Minibinder design against a bacterial HPr family phosphocarrier protein

The starting design is an 85-residue minibinder that rests its second helix against a bacterial HPr family phosphocarrier protein, with its first helix and first two strands adding further contacts. All structures and outcomes here are computed predictions, and none has been checked by experiment.

Target sequence: MSELRAEVEVINKLGLHARAAGLLVKRAQEFKDAELHLSKDGYEVNGKSIMGVLTLAAAKGEKVLIRTSGNQAKELLDAMCKLFAAKFNEPE

Starting design: NNVPVKPLPVPLDPEDAEQAGVAGMPALDAVRTVARELAALLRERARKDNVAWRIKVKDVETGVTVTVTLYPSGELVEEVGVEPQ

Computed backbone of the complex, before any changes:
């Protein structure tokens, strides 16, 4: 079972706050055949857990390591990278 | 003390409450539960990094708010309030 990885930068002004975290978790949960983990500063959280993602507290300018595994690992990784690049659909 | 304080604001709408497992609770119980669970998850991190966390959970429908300040010592200070929506 291979694990895929990408490092992304948080570029939205408010960072991985509650609304952005909720969007990330909802999107991740659409990929039932993949696992998602996010890490920052040596701390790892389950990317499908709203409580976990909130504790990551990733702010603008910080880097997050995304790891996915399972049958949909590539699709989930692509979706997560797109969310970060799109500023979680926030105007700034 | 002069330890850094990191804010963690959490507006909790009904969908977030369902994801957090507190849907159907009275607003105060729900925000208190989420705040305390976040503090528990952050306790070791606060100690290791010598950082305080100010966790503010607000029920978006009622404005009921619980703020938990978690110190590196493990001490928790809880404040309850209501904020404008």
């Amino acid at each position: 079972m291979s694990e895929l990885r990408a490092e992304v930068e948080v570029i939205n002004k408010l960072g991985l706050h509650a609304r952005a975290a909720g969007l990330l978790v909802k999107r991740a949960q659409e990929f039932k055949d993949a696992e998602l983990h996010l890490s920052k500063d040596g701390y790892e959280v389950n990317g499908k857990s709203i409580m976990g993602v909130l504790t990551l507290a990733a702010a603008k300018g910080e880097k997050v390591l995304i790891r996915t595994s399972g049958n949909q690992a590539k699709e989930l990784l692509d979706a997560m990278c797109k969310l970060f690049a799109a500023k979680f659909n926030e105007p700034e | 003390n002069n330890v850094p304080v990191k804010p963690l604001p959490v507006p909790l709408d009904p969908e977030d409450a369902e994801q957090a497992g507190v849907a159907g609770m009275p607003a105060l119980d729900a925000v208190r539960t989420v705040a305390r669970e976040l503090a528990a998850l952050l306790r070791e991190r606060a100690r290791k990094d010598n950082v305080a966390w100010r966790i503010k959970v607000k029920d978006v429908e009622t404005g009921v708010t619980v703020t938990v300040t978690l110190y590196p010592s493990g001490e928790l200070v809880e404040e309850v309030g209501v904020e404008p929506q």

On the binder's second helix, Val34, Glu37, Leu38 and Leu41 surround target Met51, while Leu41, Leu42 and Arg45 meet target Thr55, and Arg45 and Asp49 reach target Tyr43. Elsewhere, binder Val10 touches target Leu54, binder Trp53 covers target Ala57, and binder Glu15 forms a salt bridge with target Lys26. Every mutation below is in the binder, and each round builds on and is compared with the running best.

Round 1. Val34 to Lys and Leu42 to Arg replace second-helix residues that touch target Met51 and Thr55, respectively. The variant is a far poorer predicted binder, with no reliable placement on the target. Burying charges where nonpolar side chains sat is a likely cause.

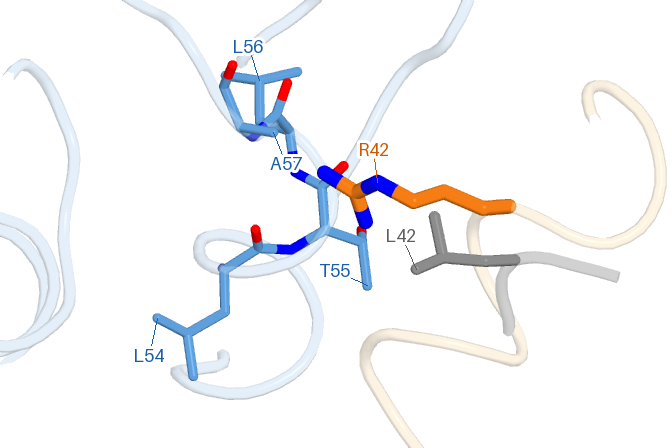
Leu42 to Arg, overlaid on the earlier pose near target Leu54 to Ala57, with the old side chain gray, the new one orange and target residues blue. These views use one predicted model apiece and draw its polar contacts as dashes; the text follows the consensus of the predictions, so the two can differ.

Round 2. Pro11 to Val changes a first-strand contact with target Ala18. Arg45 to Asn shortens a residue that lies against target Tyr43 and hydrogen-bonds to target Thr55. Predicted binding is far poorer, and no clear pose emerges. Asn may be too short to span those two target residues.

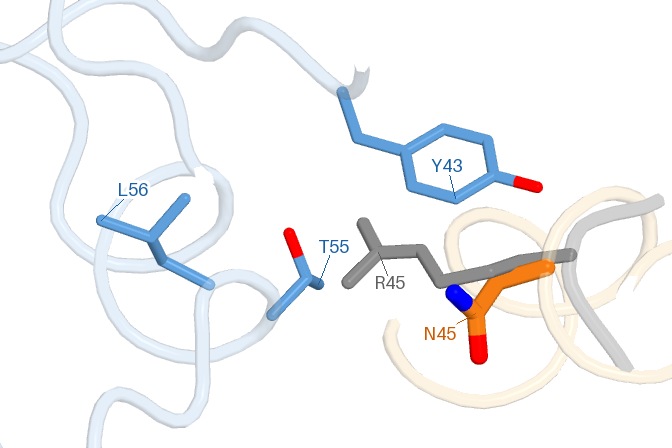
Arg45 to Asn, overlaid on the earlier pose beside target Tyr43, Thr55 and Leu56.

Round 3. Leu41 to Arg alters a contact with target Met51 and Thr55, and Val80 to Glu alters a fourth-strand position with no stable target contact. The result is a better predicted binder, and both mutations are carried forward. Arg41 keeps both partners, probably through the nonpolar stem of its side chain, and Glu80 gains none. The contacts do not explain the improvement.

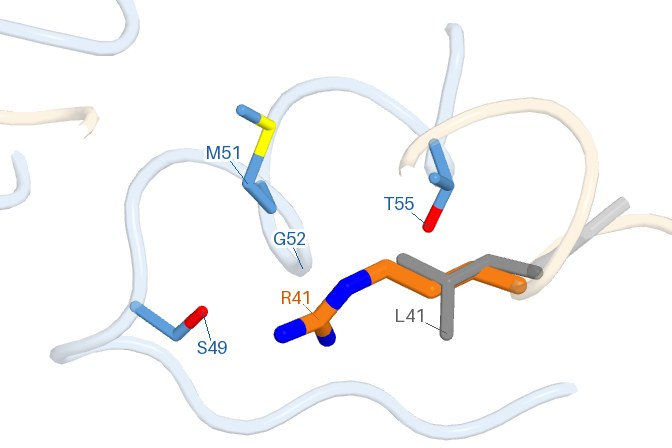
Leu41 to Arg beside target Ser49, Met51, Gly52 and Thr55.

Round 4. Glu37 to Ser trims a neighbor of target Met51, while Arg45 to Glu reverses the charge next to target Tyr43 and Thr55. This gives a much poorer predicted binder that cannot be placed with confidence. Unlike Arg, Glu cannot donate a side-chain hydrogen bond to the target backbone, which may contribute.

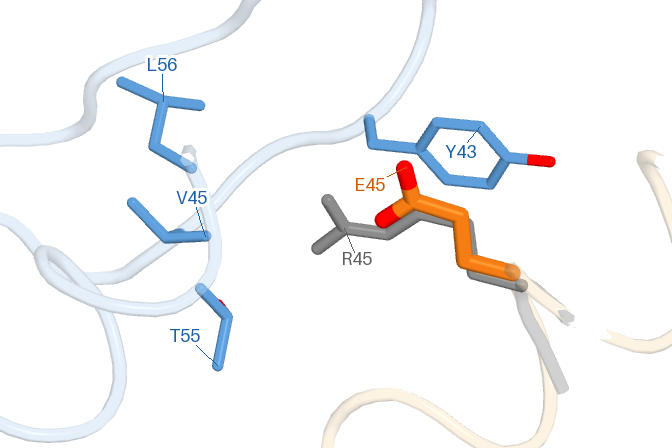
Arg45 to Glu, overlaid on the earlier pose near target Tyr43 and Thr55.

Round 5. Leu38 to Met changes a contact with target Met51, and Asp49 to Val replaces a hydrogen-bond partner of target Tyr43. The pair makes a far poorer predicted binder. Met38 extends to target Leu54 and Thr55, but Val49 loses hold of the target, and binder Arg45 now sits near the like charge of target Lys40. The lost Asp49 bond and this repulsion plausibly outweigh the added packing.

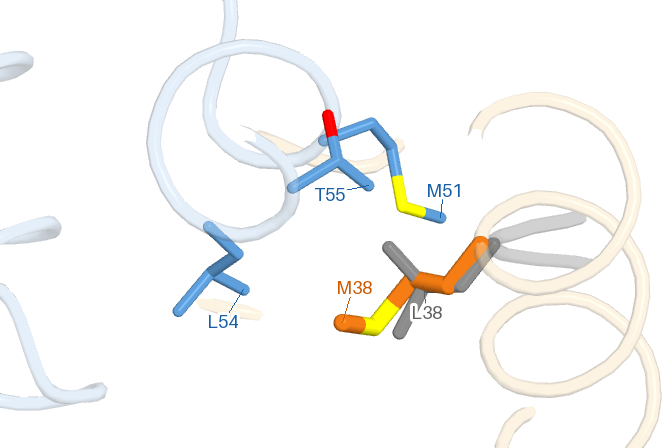
Leu38 to Met beside target Met51, Leu54 and Thr55.

Round 6. Gln19 to Tyr enlarges a first-helix residue touching target Ile50, and Arg45 to Val replaces the link to target Tyr43 and Thr55. Modelled binding is much poorer, leaving the pose uncertain. Val lacks the reach and hydrogen bonding of Arg, though crowding by Tyr could also matter.

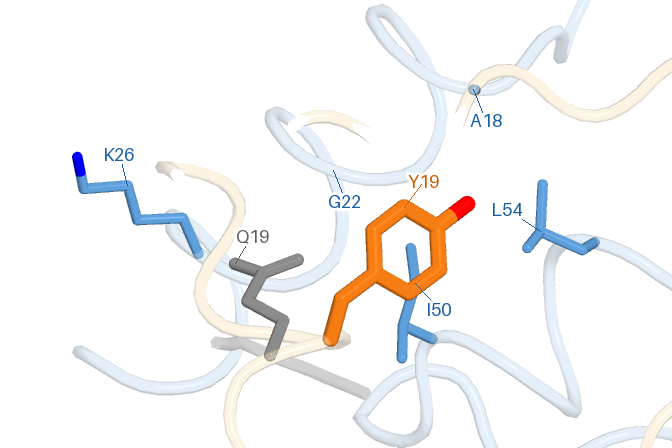
Gln19 to Tyr, overlaid on the earlier pose near target Gly22, Lys26 and Ile50.

Round 7. Leu8 to Gln changes a first-strand residue that grazes target Leu54, and Asp13 to Ser changes a loop residue with no lasting target contact. A far poorer predicted binder results. Gln8 hydrogen-bonds to the backbone of target Leu54, which binder Leu38 now also touches. These added contacts leave the decline unexplained.

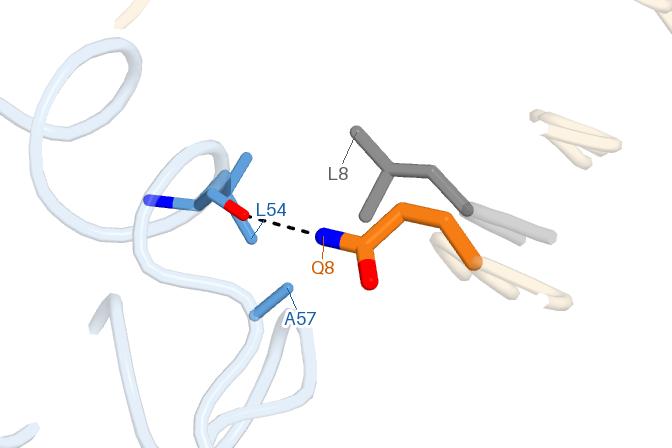
Leu8 to Gln beside target Leu54 and Ala57.

Round 8. Leu8 to Asp puts a charge near target Leu54, and Gln19 to Thr shortens the residue against target Ile50. The variant is a much poorer predicted binder and finds no convincing pose. Asp may be ill suited to a nonpolar neighbor, and the branched Thr is generally less favorable in a helix.

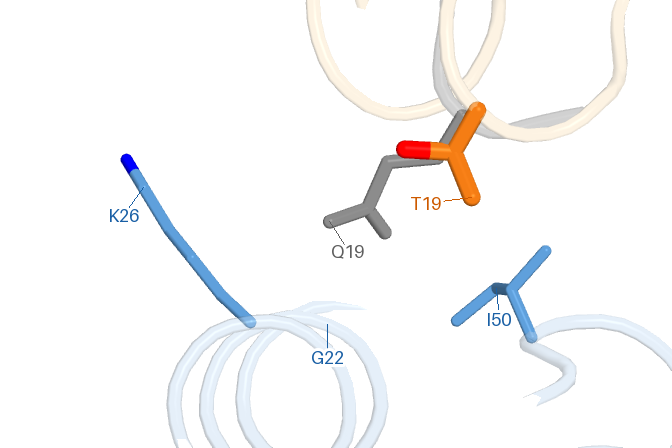
Gln19 to Thr, overlaid on the earlier pose near target Gly22, Lys26 and Ile50.

Round 9. Arg45 to Phe replaces the contact with target Tyr43 and Thr55, and Lys48 to Tyr changes a second-helix residue that only brushes target Tyr43. Predicted binding is far poorer, with no dependable pose. The rings apparently cannot make up for the lost backbone hydrogen bond or positive charges.

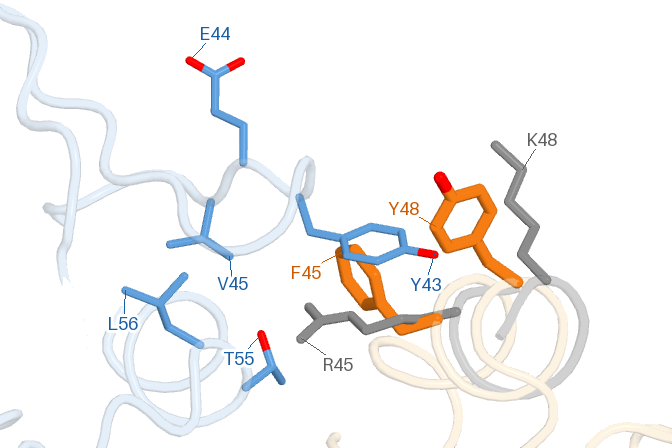
Arg45 to Phe and Lys48 to Tyr, overlaid on the earlier pose near target Tyr43, Glu44 and Thr55.

Round 10. Ala20 to Leu enlarges a first-helix residue lightly touching target Ile50 and Met51, and Leu38 to Met changes another neighbor of target Met51. The outcome is a comparable predicted binder, and neither mutation is kept. Leu20 meets target Ile50 and Leu54, while Met38 shifts to target Leu54 and Thr55. Other contacts form, but binder Pro11 leaves target Ala18 and binder Gln19 leaves target Ile50, so gains and losses may cancel. Met38 is tolerated here, which points toward Val49 as the trouble in round 5.

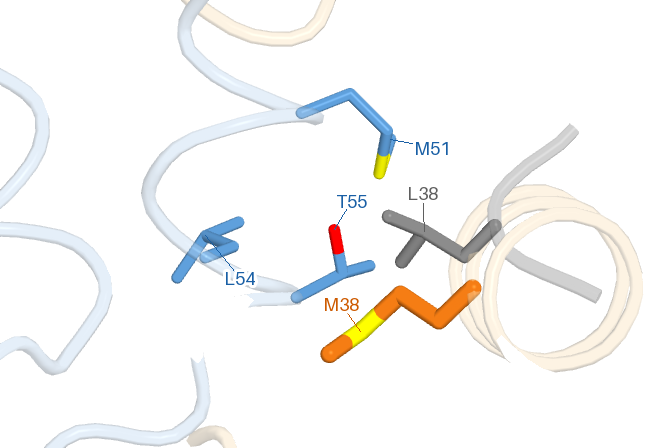
Leu38 to Met with target Met51, Leu54 and Thr55.

Round 11. Arg41 to Phe changes the residue over target Met51 and Thr55, and Lys48 to Met removes a charge at the edge of target Tyr43. Together they give a far poorer predicted binder whose placement is unresolved. The rigid ring may fit badly, or the two positive charges may matter.

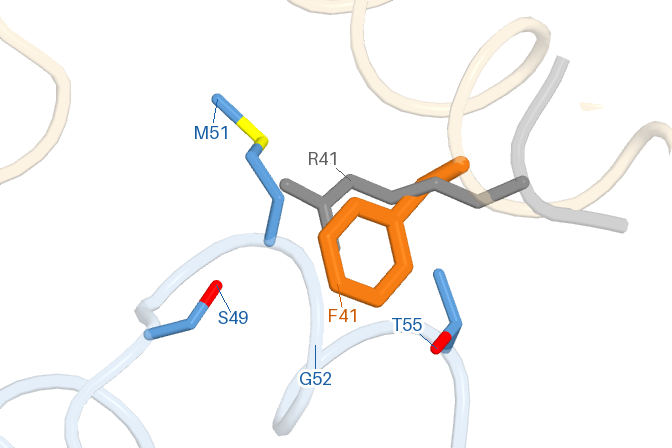
Arg41 to Phe beside target Ser49, Met51, Gly52 and Thr55.

Round 12. Pro11 to Asp changes the contact with target Ala18, and Glu75 to Arg reverses a fourth-strand charge with no stable target partner. This is a better predicted binder and becomes the running best. Asp11 only skims target Ala18 and Arg75 makes no lasting contact, so the interface offers no clear reason.

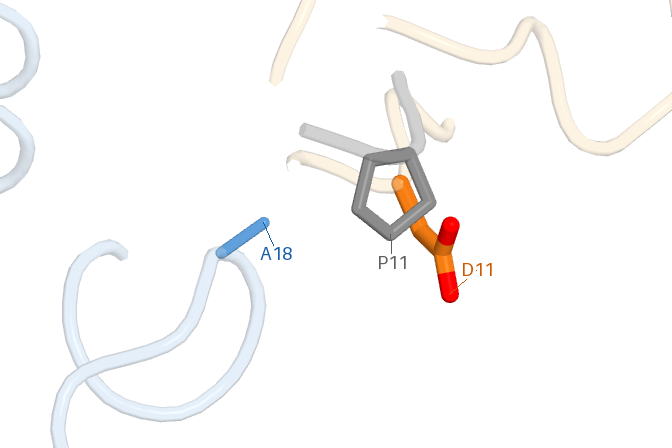
Pro11 to Asp beside target Ala18.

Round 13. Val34 to Phe enlarges a neighbor of target Met51, and Arg41 to Val shortens the residue spanning target Met51 and Thr55. Computed binding is much poorer. Phe34 adds target Leu54, while Val41 keeps only target Thr55. The close fit around target Met51 is probably disturbed.

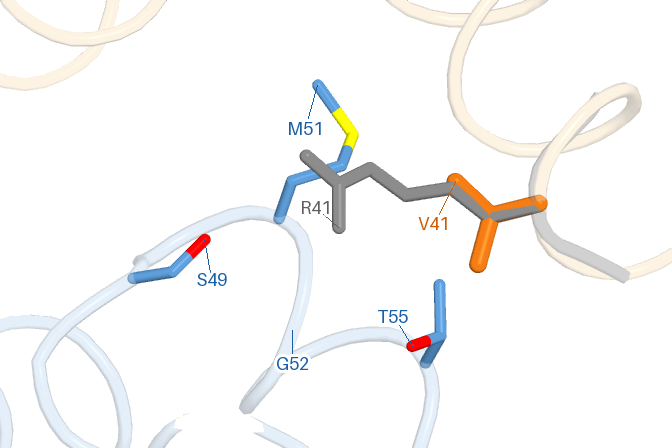
Arg41 to Val beside target Ser49, Met51, Gly52 and Thr55.

Round 14. Lys6 to Arg changes a first-strand residue that now has no steady target partner. Asp16 to Ile changes a first-helix residue that grazes target Ala18, Arg19 and Gly22. The variant is a far better predicted binder, and both mutations are kept. Ile16 nestles against target Ala18 and Ile50, and binder Gln19 gains contact with target Gly22. Since Arg6 lies near the like charge of target Lys40, the nonpolar packing of Ile16 is the likelier cause, although neither mutation is tested alone.

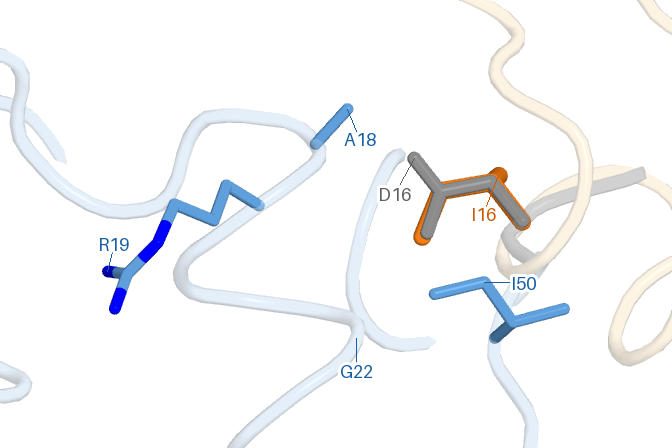
Asp16 to Ile beside target Ala18, Arg19, Gly22 and Ile50.

Round 15. Leu8 to Phe and Leu38 to Phe replace residues that brush target Leu54 and rest on target Met51, respectively. They yield a far poorer predicted binder. Both rings reach target Leu54 and Thr55, but binder Val10 loses target Leu54, and binder Gln19 loses its packing and hydrogen bond with target Gly22. The extra bulk seems to displace existing contacts.

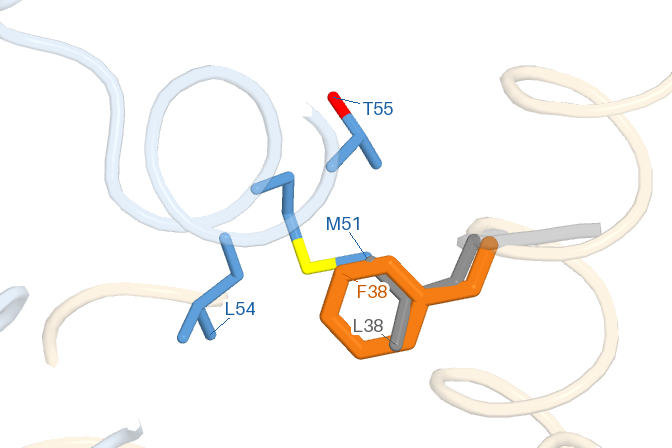
Leu38 to Phe beside target Met51, Leu54 and Thr55.

Round 16. Ile16 to Tyr enlarges the residue on target Ala18 and Ile50, and Arg45 to Gln shortens the link to target Tyr43 and Thr55. Predicted binding is much poorer. Tyr16 trades target Ala18 for Leu54, and binder Gln19 leaves target Gly22. Gln45 still touches target Tyr43 but makes no bond to the target Thr55 backbone. Either disruption could be responsible.

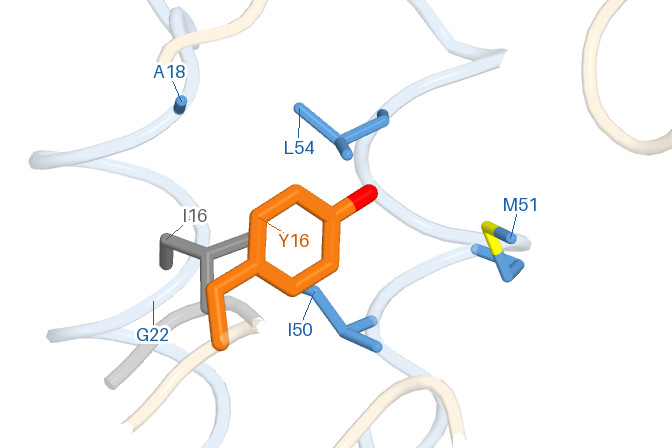
Ile16 to Tyr among target Ala18, Gly22, Ile50 and Leu54.

Round 17. Leu38 to Tyr puts a ring beside target Met51, and Trp53 to Ala removes the second-strand ring covering target Ala57. This is a poorer predicted binder, so the running best stands. Tyr38 adds target Leu54 and Thr55 and hydrogen-bonds to the backbone of the former, while Ala53 has no stable contact. Losing Trp may outweigh those gains, or Tyr may crowd the site.

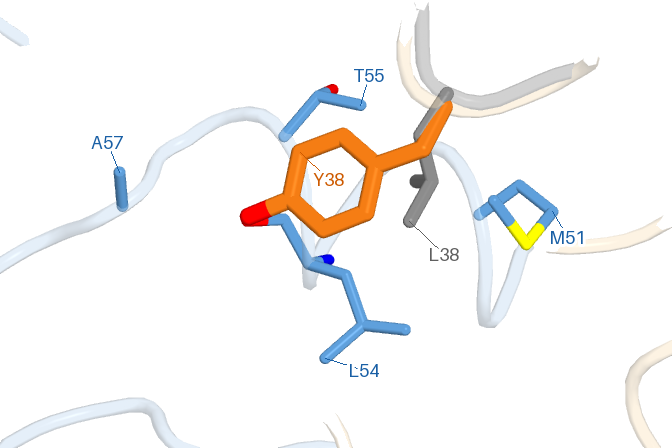
Leu38 to Tyr beside target Met51, Leu54, Thr55 and Ala57.

The overall best comes from round 14 and carries Lys6 to Arg, Pro11 to Asp, Asp16 to Ile, Leu41 to Arg, Glu75 to Arg and Val80 to Glu. It is a far better predicted binder than the starting design, and its interface is modelled with confidence.

Final design: NNVPVRPLPVDLDPEIAEQAGVAGMPALDAVRTVARELAARLRERARKDNVAWRIKVKDVETGVTVTVTLYPSGRLVEEEGVEPQ

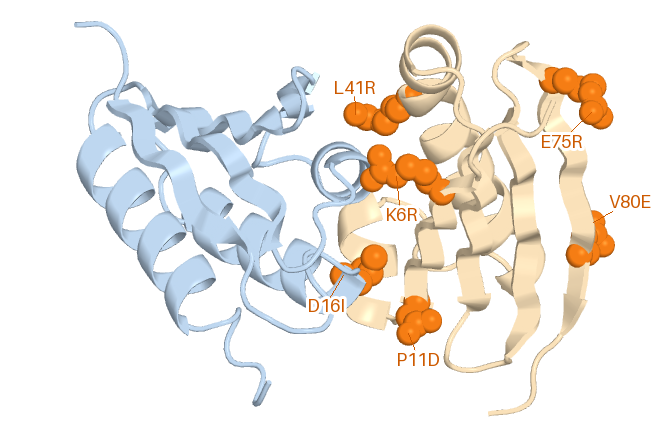
The final complex, with the target pale blue, the binder pale orange and side chains that differ from the start as orange spheres.

The predictions favor a binder helix that surrounds target Met51 and Thr55 with moderately sized nonpolar side chains (Val34, Leu38, Leu42) and the stems of Glu37 and Arg41. They also favor binder Arg45 bonding to the target Thr55 backbone and binder Asp49 bonding to target Tyr43. On the first helix, they favor an aliphatic residue such as Ile16 against target Ala18 and Ile50, with Gln19 at target Gly22 and an acidic Glu15 opposite target Lys26. Binder Val10 and Trp53 provide nonpolar cover for target Leu54 and Ala57.

Because the mutations come in pairs, lessons about single positions remain inferences. The predictions argue most consistently against replacing binder Arg45, and also against charges at binder positions 34 and 42 and aromatic rings at 16, 34, 38 or 41. Extra contacts that come at the expense of established ones do not improve predicted binding here.